# Reading the interface between a minibinder and a UPF0102 protein

Our starting design was a helical minibinder of 81 residues, which laid its third helix against the UPF0102 protein G4O08_08545 from an Anaerolineae bacterium. Every structure and every change in binding described here came from computation, and none was confirmed by measurement.

The target: MSRARRKMGMWGEKVAAAYLAERGYEILERNVRNAEGELDIVAKQGDWIVFVEVKARGSQEFGSPEEALTVSKQDRLRKTAWAYLEERECLDALWRIDVVAIEGTQAGGVDRLEHYEYAVGGGMNP

The starting binder: DKAEKFIKRIIKIIKKAKKKVKKLNKGSPEDYEKLYKEIKRLFEILKKFKEEIKDDDDPEIKMIRNLMSNALFYYEYKVKK

Computed backbone of the complex, before any changes:
């Protein structure tokens, strides 16, 4: 991973985590890996375990950060989340996968943040 | 009110399907085919309802669509083979 891409990702996760915390989410873990893949943020909202995929890009980049997740990526996220829950014997929990899309830069701050609840399985409508 | 009744019905179907999957994993050979057919029927009902609400933006409907998606993923990858 390039230094610039790593910095953008780290900034995006920090922004997303702060956003979630301000809205009453408890951040459980960050950058979790298992046999199926990686999870950016694992959070809790009430009885819900919420997996958050963070998509960040600079304001000068083409395309939007919330561009649709491919079917393949969605399947990977589901498998990864499932493995996380299975390892912790939490398969009966309420859970969902959200997307937090961020435009901006570390230096310039956040230009736009959108939080898409149920992004995988529920649809990417705000 | 109508949305609330629909949501309760879907949750009941999901719970019933999960209970039957647990029985299938413990079951005897004589009951296997019948129980599997019942499980398949419940999940086909969920597929139909999920398609009917695929474009609904109501937050409660998005929540139930999510629960149905999680159940269908389990069926497709852990039960159906």
């Amino acid at each position: 991973m390039s230094r610039a891409r790593r910095k953008m990702g780290m900034w995006g996760e920090k922004v997303a985590a702060a956003y979630l915390a301000e809205r009453g989410y408890e951040i459980l873990e960050r950058n979790v890996r298992n046999a199926e893949g990686e999870l950016d943020i694992v959070a809790k909202q009430g009885d819900w375990i919420v997996f958050v995929e963070v998509k960040a890009r600079g304001s000068q980049e083409f395309g939007s950060p919330e561009e649709a997740l491919t079917v393949s990526k969605q399947d990977r996220l589901r498998k990864t989340a499932w493995a996380y829950l299975e390892e912790r014997e939490c398969l009966d929990a309420l859970w969902r996968i959200d997307v937090v899309a961020i435009e901006g830069t570390q230096a310039g701050g956040v230009d736009r943040l959108e939080h898409y609840e149920y992004a995988v399985g529920g649809g990417m409508n705000p | 009110d109508k949305a609330e009744k629909f949501i309760k019905r879907i949750i009941k179907i999901i719970k019933k399907a999960k209970k039957k999957v647990k029985k299938l994993n413990k079951g005897s050979p004589e009951d296997y085919e019948k129980l599997y057919k019942e499980i398949k029927r419940l999940f086909e009902i969920l597929k139909k309802f999920k398609e009917e609400i695929k474009d609904d933006d109501d937050p409660e409907i998005k929540m139930i669509r999510n629960l149905m998606s999680n159940a269908l993923f389990y069926y497709e990858y852990k039960v159906k083979k």

At one end of helix 3, binder Phe73, Tyr74, Tyr77 and Lys78 met a target helix carrying Arg78, Lys79 and Trp82. In the middle, binder Asn66 and Asn70 hydrogen-bonded to the strand backbone at target Trp95, while binder Met63 and Leu67 leaned on target Trp48. At the other end, binder Lys62 and Arg65 reached the backbone of the target's glycine-rich tail.

Each variant was made from the best design so far, the incumbent, and compared with it.

## 1. V21L/A71L/E76D

Under V21L/A71L/E76D, predicted affinity for the target went up. None of these binder positions had made steady contact before. Now Leu21, on helix 1, rested against target Trp82, and binder Leu71 grazed the same ring, while Asp76 stayed clear. Binder Lys18 and Lys22 also reached target Asp92. The larger hydrophobic side chains plausibly covered the tryptophan better, though no replacement was tested alone. All three were carried forward.

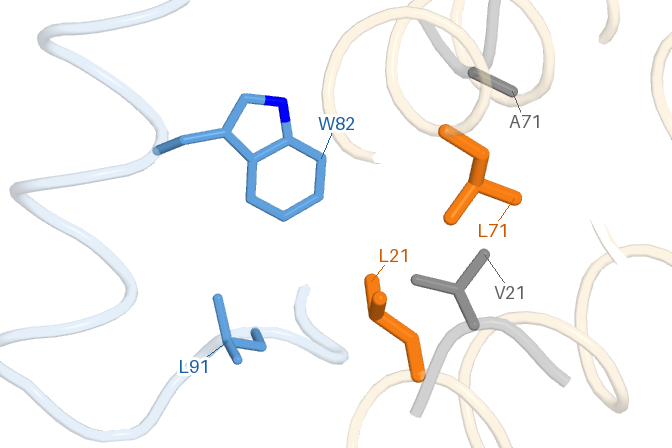
V21L and A71L near target Trp82 and Leu91, with the old binder laid onto the new pose, old side chains gray, new ones orange and target residues blue. Only one of the repeated predictions is pictured each time, with dashes for its possible hydrogen bonds; the description keeps to bonds found in a majority of the models.

## 2. K18F/Y74R

Put simply, K18F/Y74R was predicted to leave the binder sticking about as before. Binder Phe18 gave up the lysine's hydrogen bonds to the backbone of target Asp92 and Ala93. Binder Arg74 kept contact with target Trp82 and traded a hydrogen bond to Glu86 for a salt bridge to Asp92. Gains and losses may have cancelled, and the incumbent stayed.

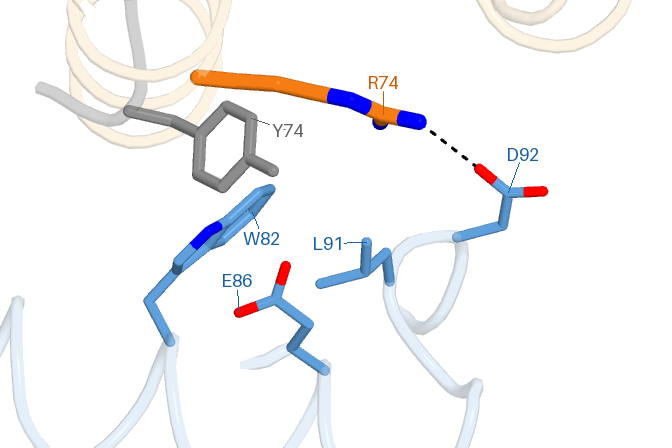
Y74R beside target Trp82, Glu86, Leu91 and Asp92.

## 3. M63L/R65A/L72Q

The predicted effect of M63L/R65A/L72Q on binding, judged against the incumbent, was a reduction. The variant could not be placed reliably, so we had only the old contacts to go on. Binder Met63 had touched target Trp48, and binder Arg65 had lain along the tail, hydrogen-bonding to the Gly122 backbone; binder Leu72 had no steady partner. Losing the arginine's reach was one possible cause.

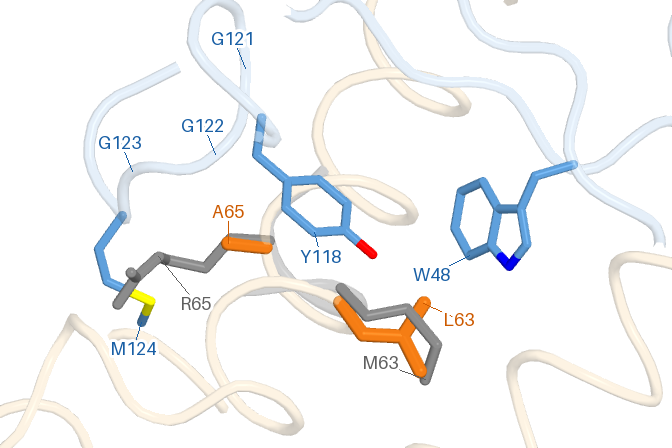
R65A and M63L, with target Trp48, Tyr118 and Gly121 through Met124.

## 4. L46R/L71A/K78M

The L46R/L71A/K78M variant was expected to lose affinity. Binder Met78 could not keep the lysine's salt bridge to target Glu86, and binder Ala71 no longer reached target Trp82. On helix 2, Arg46 merely skimmed the target's tail, as leucine had. The salt bridge from binder Lys22 to target Asp92 also disappeared, so several losses may have contributed.

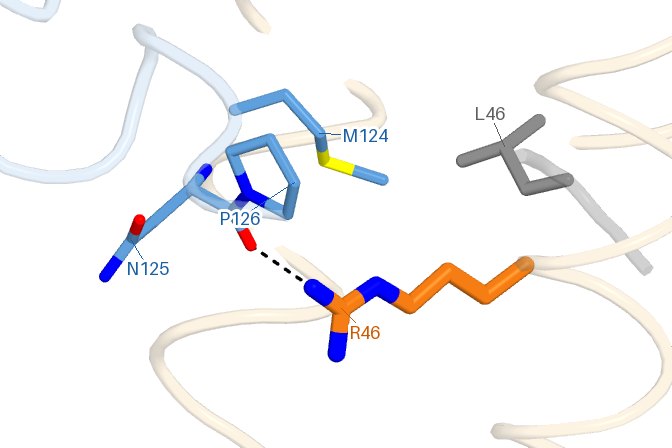
L46R near target Met124, Asn125 and Pro126.

## 5. S69D/Y77W

As a variant of the incumbent, S69D/Y77W was predicted to be a far stronger binder. Binder Trp77 lay against target Glu36 and Lys79, giving up the tyrosine's hydrogen bond to Glu36 and contact with Trp82. Binder Asp69 stayed against target Gly121 but lost the serine's hydrogen bond to target Arg78.

The contacts alone did not explain so large a gain. A broader ring, or a negative charge near that arginine, may have helped. Both replacements entered the incumbent.

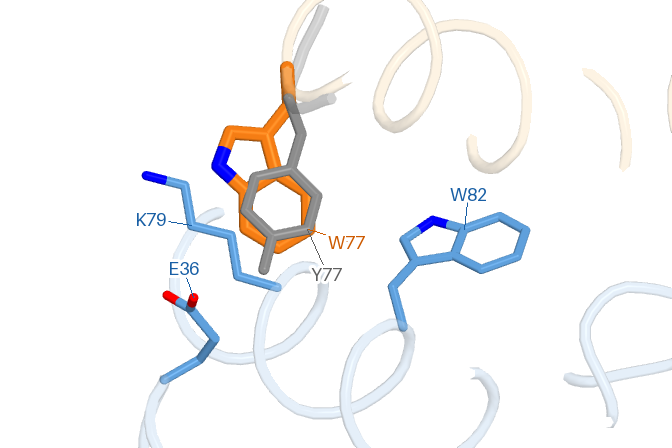
Y77W with target Glu36, Lys79 and Trp82.

## 6. L21T

When L21T was modeled, the complex was strongly destabilized. Binder Leu21 had only brushed target Leu91, and threonine made no steady contact. The salt bridge from binder Lys22 to target Asp92 went too, as did the contact of binder Asn25 with target Leu91. This single replacement suggested that leucine helped position helix 1 in a way a short, polar side chain could not.

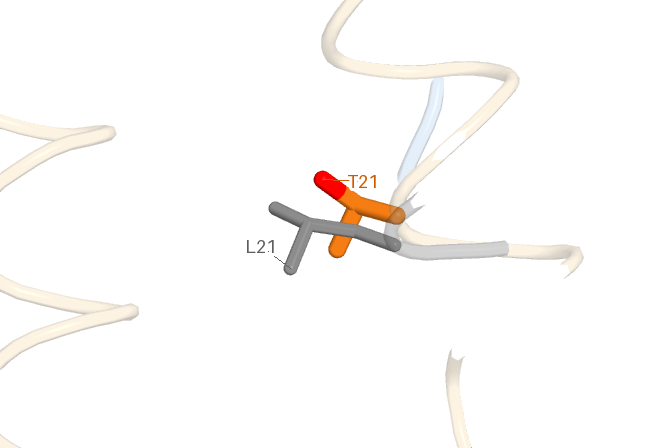
L21T, with no target residue close enough to be drawn.

## 7. K22Y/K50R/D55E

Under K22Y/K50R/D55E, computed affinity held roughly steady. Binder Tyr22 replaced the salt bridge to target Asp92 with glancing contacts, binder Glu55 lost touch with target Met124, and position 50 remained unengaged. A new salt bridge from binder Lys26 to target Glu89 may have compensated. The incumbent was unchanged.

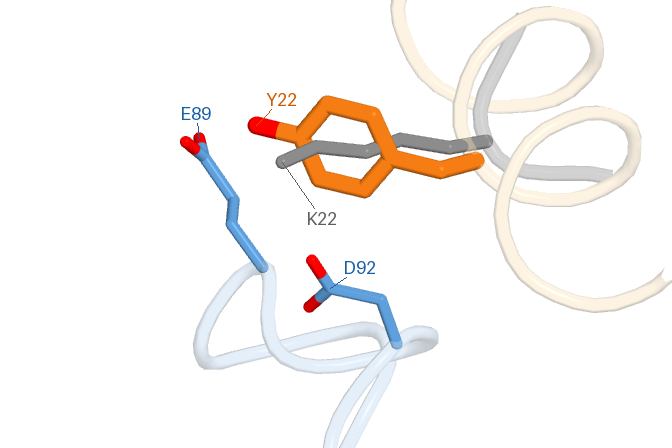
K22Y near target Glu89 and Asp92.

## 8. K62Q/R65Y/Y74F

Put simply, K62Q/R65Y/Y74F made the modeled binder stick far less tightly. Binder Gln62 still met target Tyr118, and binder Tyr65 lay on the tail glycines. Binder Phe74 kept target Trp82 but, lacking a hydroxyl, lost the hydrogen bond to target Glu86. That bond was a natural suspect, although the other replacements could have shared the blame.

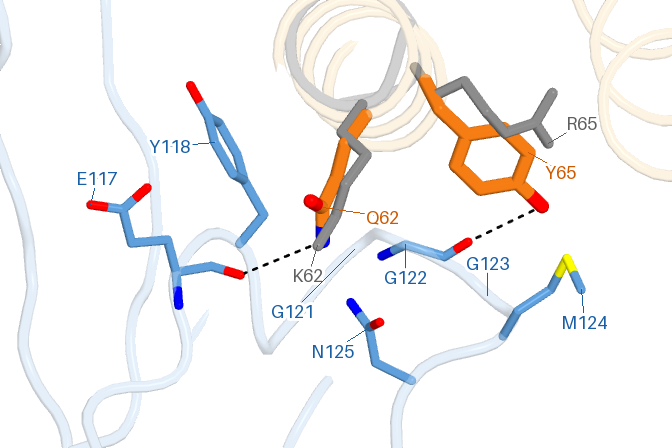
K62Q and R65Y with target Glu117, Tyr118 and Gly121 through Asn125.

## 9. L21M

The computed effect of L21M on binding was a reduction. Methionine grazed target Leu91 much as leucine had, but binder Asn25 lost that same partner and binder Leu71 lost target Trp82. Hydrophobicity alone was apparently not enough; leucine's branched shape may have supported its neighbors better.

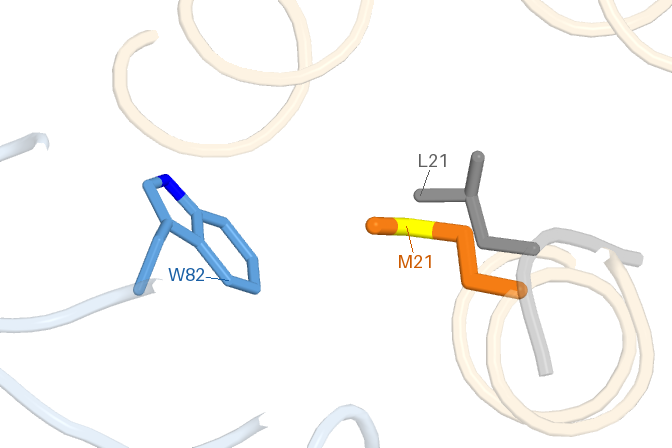
L21M near target Trp82.

## 10. M63I/D69G

The M63I/D69G variant was predicted to lose a great deal of affinity. Binder Ile63 kept target Trp48 and added Tyr118, whereas binder Gly69 lost contact with target Gly121. Glycine removed a charge and generally makes helices less stable, which pointed toward position 69. Still, a cost from the isoleucine could not be excluded.

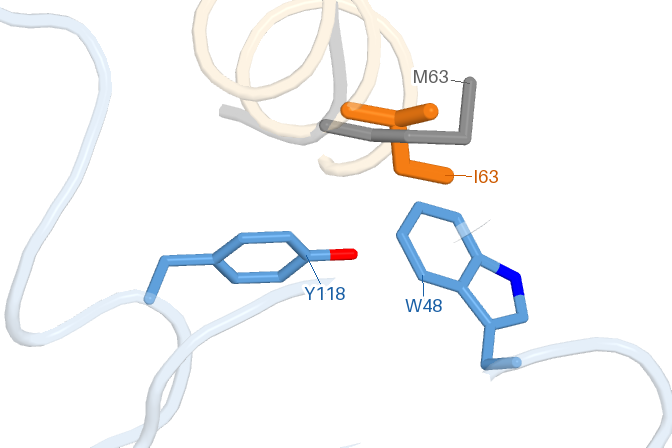
M63I with target Trp48 and Tyr118.

## 11. K62L/F73Y/Y74D

As a variant of the incumbent, K62L/F73Y/Y74D was a far weaker binder in the prediction. Binder Leu62 kept target Tyr118. Binder Tyr73 retained target Arg78 but exchanged Asp75 and Lys79 for Trp82. Binder Asp74 hydrogen-bonded to target Trp82, giving up the aromatic packing there and the bond to Glu86. An acid so near that glutamate may also have been repelled.

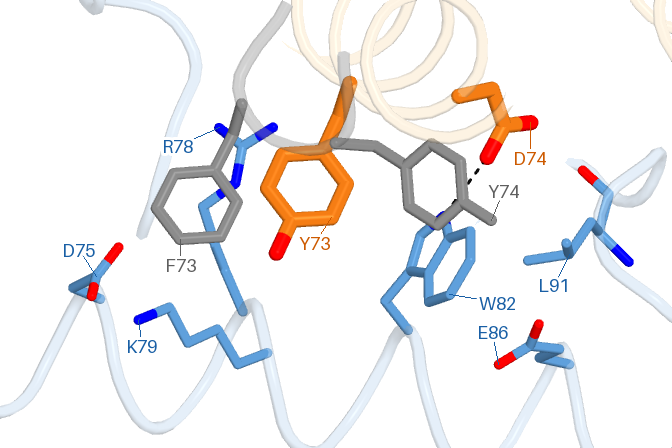
F73Y and Y74D among target Asp75, Arg78, Lys79, Trp82, Glu86 and Leu91.

## 12. L67Q

When L67Q was modeled, the complex was stabilized. Binder Gln67 stayed against target Trp48 but let go of Leu94. Next door, binder Asn66 switched its hydrogen bond from the backbone of target Trp95 to that of Val120, while binder Met63 and Asp69 gained target Tyr118 and Gly122, respectively. Glutamine may have let the helix settle toward the tail. It joined the incumbent.

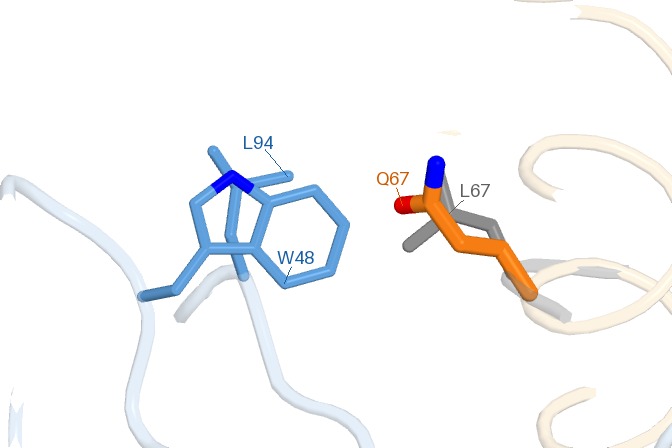
L67Q beside target Trp48 and Leu94.

## 13. E52K/K62G/K78R

Under E52K/K62G/K78R, predicted affinity rose. Binder Arg78 preserved the salt bridge to target Glu86, binder Gly62 lightly met the tail, and binder Lys52 made no steady contact. Binder Met63 moved from target Trp48 to Met124, and binder Arg65 hydrogen-bonded to the backbone of target Gly123. Removing the side chain at 62 perhaps made room for the tail, but the credit could not be divided. All three were kept.

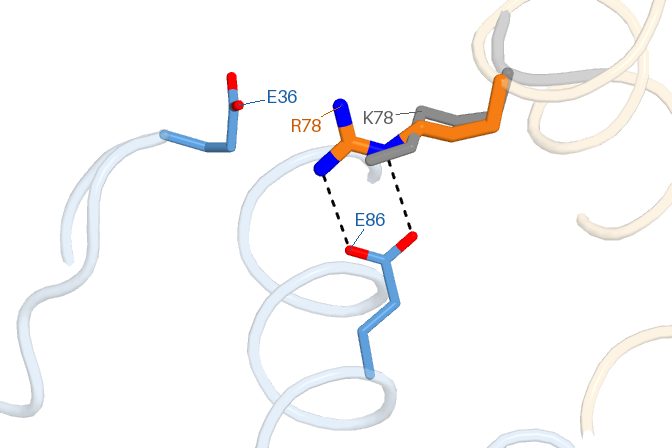
K78R with target Glu36 and Glu86.

## 14. K18Y/R65L/D69N

Put simply, K18Y/R65L/D69N was expected to make the binder hold far less tightly. Each replacement removed a polar link. Binder Tyr18 and Leu65 lost hydrogen bonds to the backbone of target Ala93 and Gly123, respectively. Neutral Asn69 lost the salt bridge that binder Asp69 by now made with target Arg78. Some contact remained at each position, suggesting that touch alone was no substitute for those links.

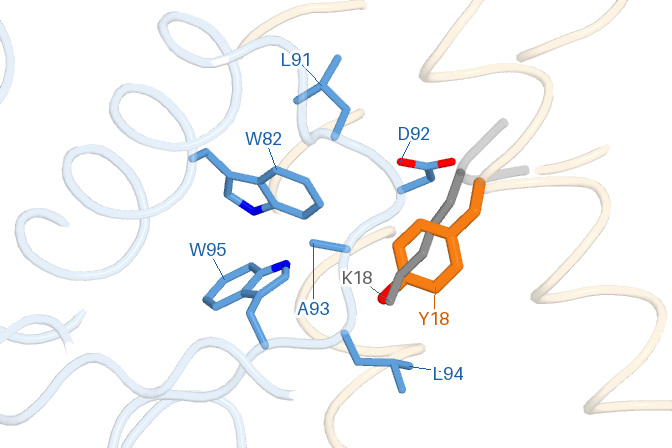
K18Y near target Trp82 and Leu91 through Trp95.

## 15. L21W/N70Y/Y74V

The modeled effect of L21W/N70Y/Y74V on binding was a large reduction. Binder Tyr70 spread beyond the asparagine's site on target Trp95, hydrogen-bonding to the backbone of Ile97 and Val120, and binder Trp21 reached target Trp82. But the binder shifted, and its Val74 and Asn25 both lost target Glu86 and Leu91. The added bulk may have won local contacts at the expense of the overall fit.

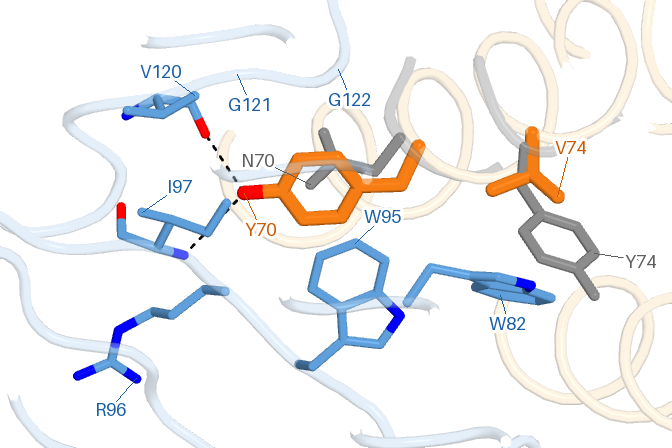
N70Y and Y74V with target Trp82, Trp95 through Ile97, and Val120 through Gly122.

## 16. N25Q

The N25Q variant was predicted to keep about the incumbent's affinity. Binder Asn25 had rested against target Glu86 and Leu91. The longer glutamine kept Leu91 and hydrogen-bonded to the Glu86 backbone, apparently an even trade. Asparagine stayed.

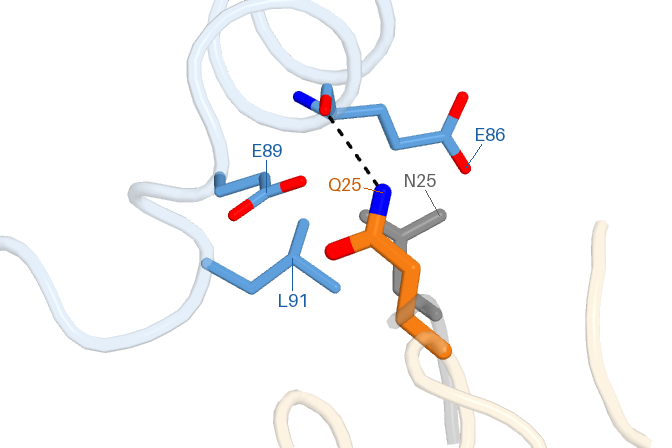
N25Q near target Glu86, Glu89 and Leu91.

## 17. N70E/R78A

As a variant of the incumbent, N70E/R78A was computed to be a far weaker binder, and no trustworthy arrangement of the complex emerged. Binder Asn70 had sat against target Trp95, where a charge might be costly to bury. Alanine could not maintain the salt bridge from binder Arg78 to target Glu86. Either could have mattered, and neither replacement was kept.

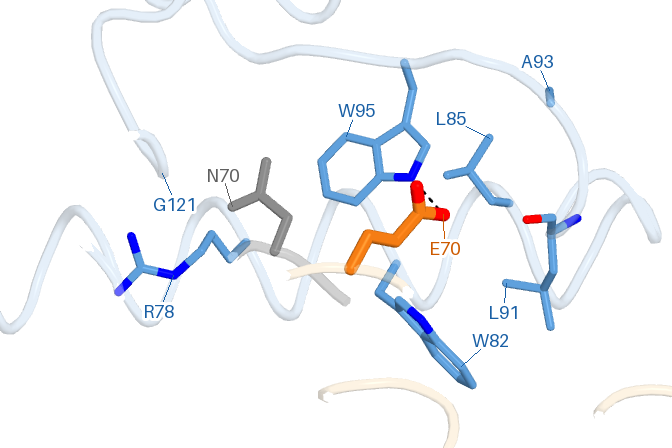
N70E with target residues including Arg78, Trp82, Leu85 and Trp95.

## What this target asked of a binder

The best design overall was variant 13, carrying V21L/E52K/K62G/L67Q/S69D/A71L/E76D/Y77W/K78R. It was predicted to bind far better than the start, with a confidently modeled interface.

Its sequence: DKAEKFIKRIIKIIKKAKKKLKKLNKGSPEDYEKLYKEIKRLFEILKKFKEKIKDDDDPEIGMIRNQMDNLLFYYDWRVKK

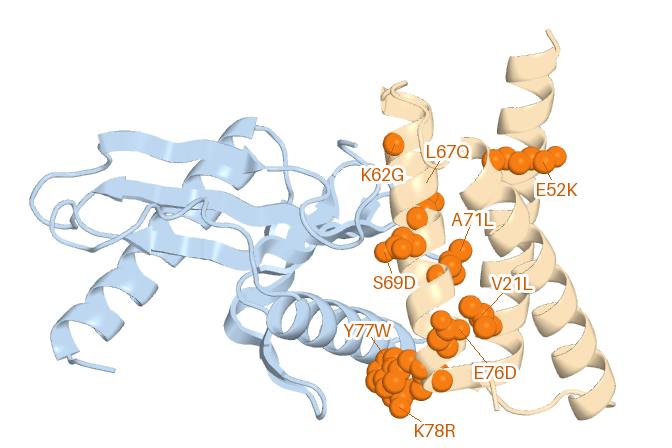
The final complex, with the target pale blue, the binder pale orange and side chains that differ from the start as orange spheres.

The predictions favored an interface carried by helix 3, with aromatic and hydrophobic side chains covering the target helix. Binder Phe73 and Trp77 met target Lys79, while binder Leu71 and Tyr74 met target Trp82. Position 74 seemed to need both packing and a polar link to a target acid: tyrosine and arginine offered both, whereas phenylalanine, aspartate and valine appeared only in variants that fared far worse.

Around that core, they favored complementary charges, with binder Asp69 facing target Arg78, and a lysine or arginine at binder position 78 facing target Glu86. Hydrogen-bond donors suited the exposed backbone of the tail, where binder Arg65 and Asn66 sat. Most of these preferences came from grouped replacements and remained inferences.

Single replacements gave the clearest lessons. Glutamine beat leucine at binder position 67, and leucine beat methionine and especially threonine at 21, despite hardly meeting the target. Elsewhere on helix 1, Lys18, Lys22 and Asn25 lined the target from Glu86 to Ala93, and each tolerated some change.

Finally, the predictions argued against combinations that removed the charge at binder positions 65, 69 or 78, or put a bulky or acidic residue in place of the compact, neutral Asn70.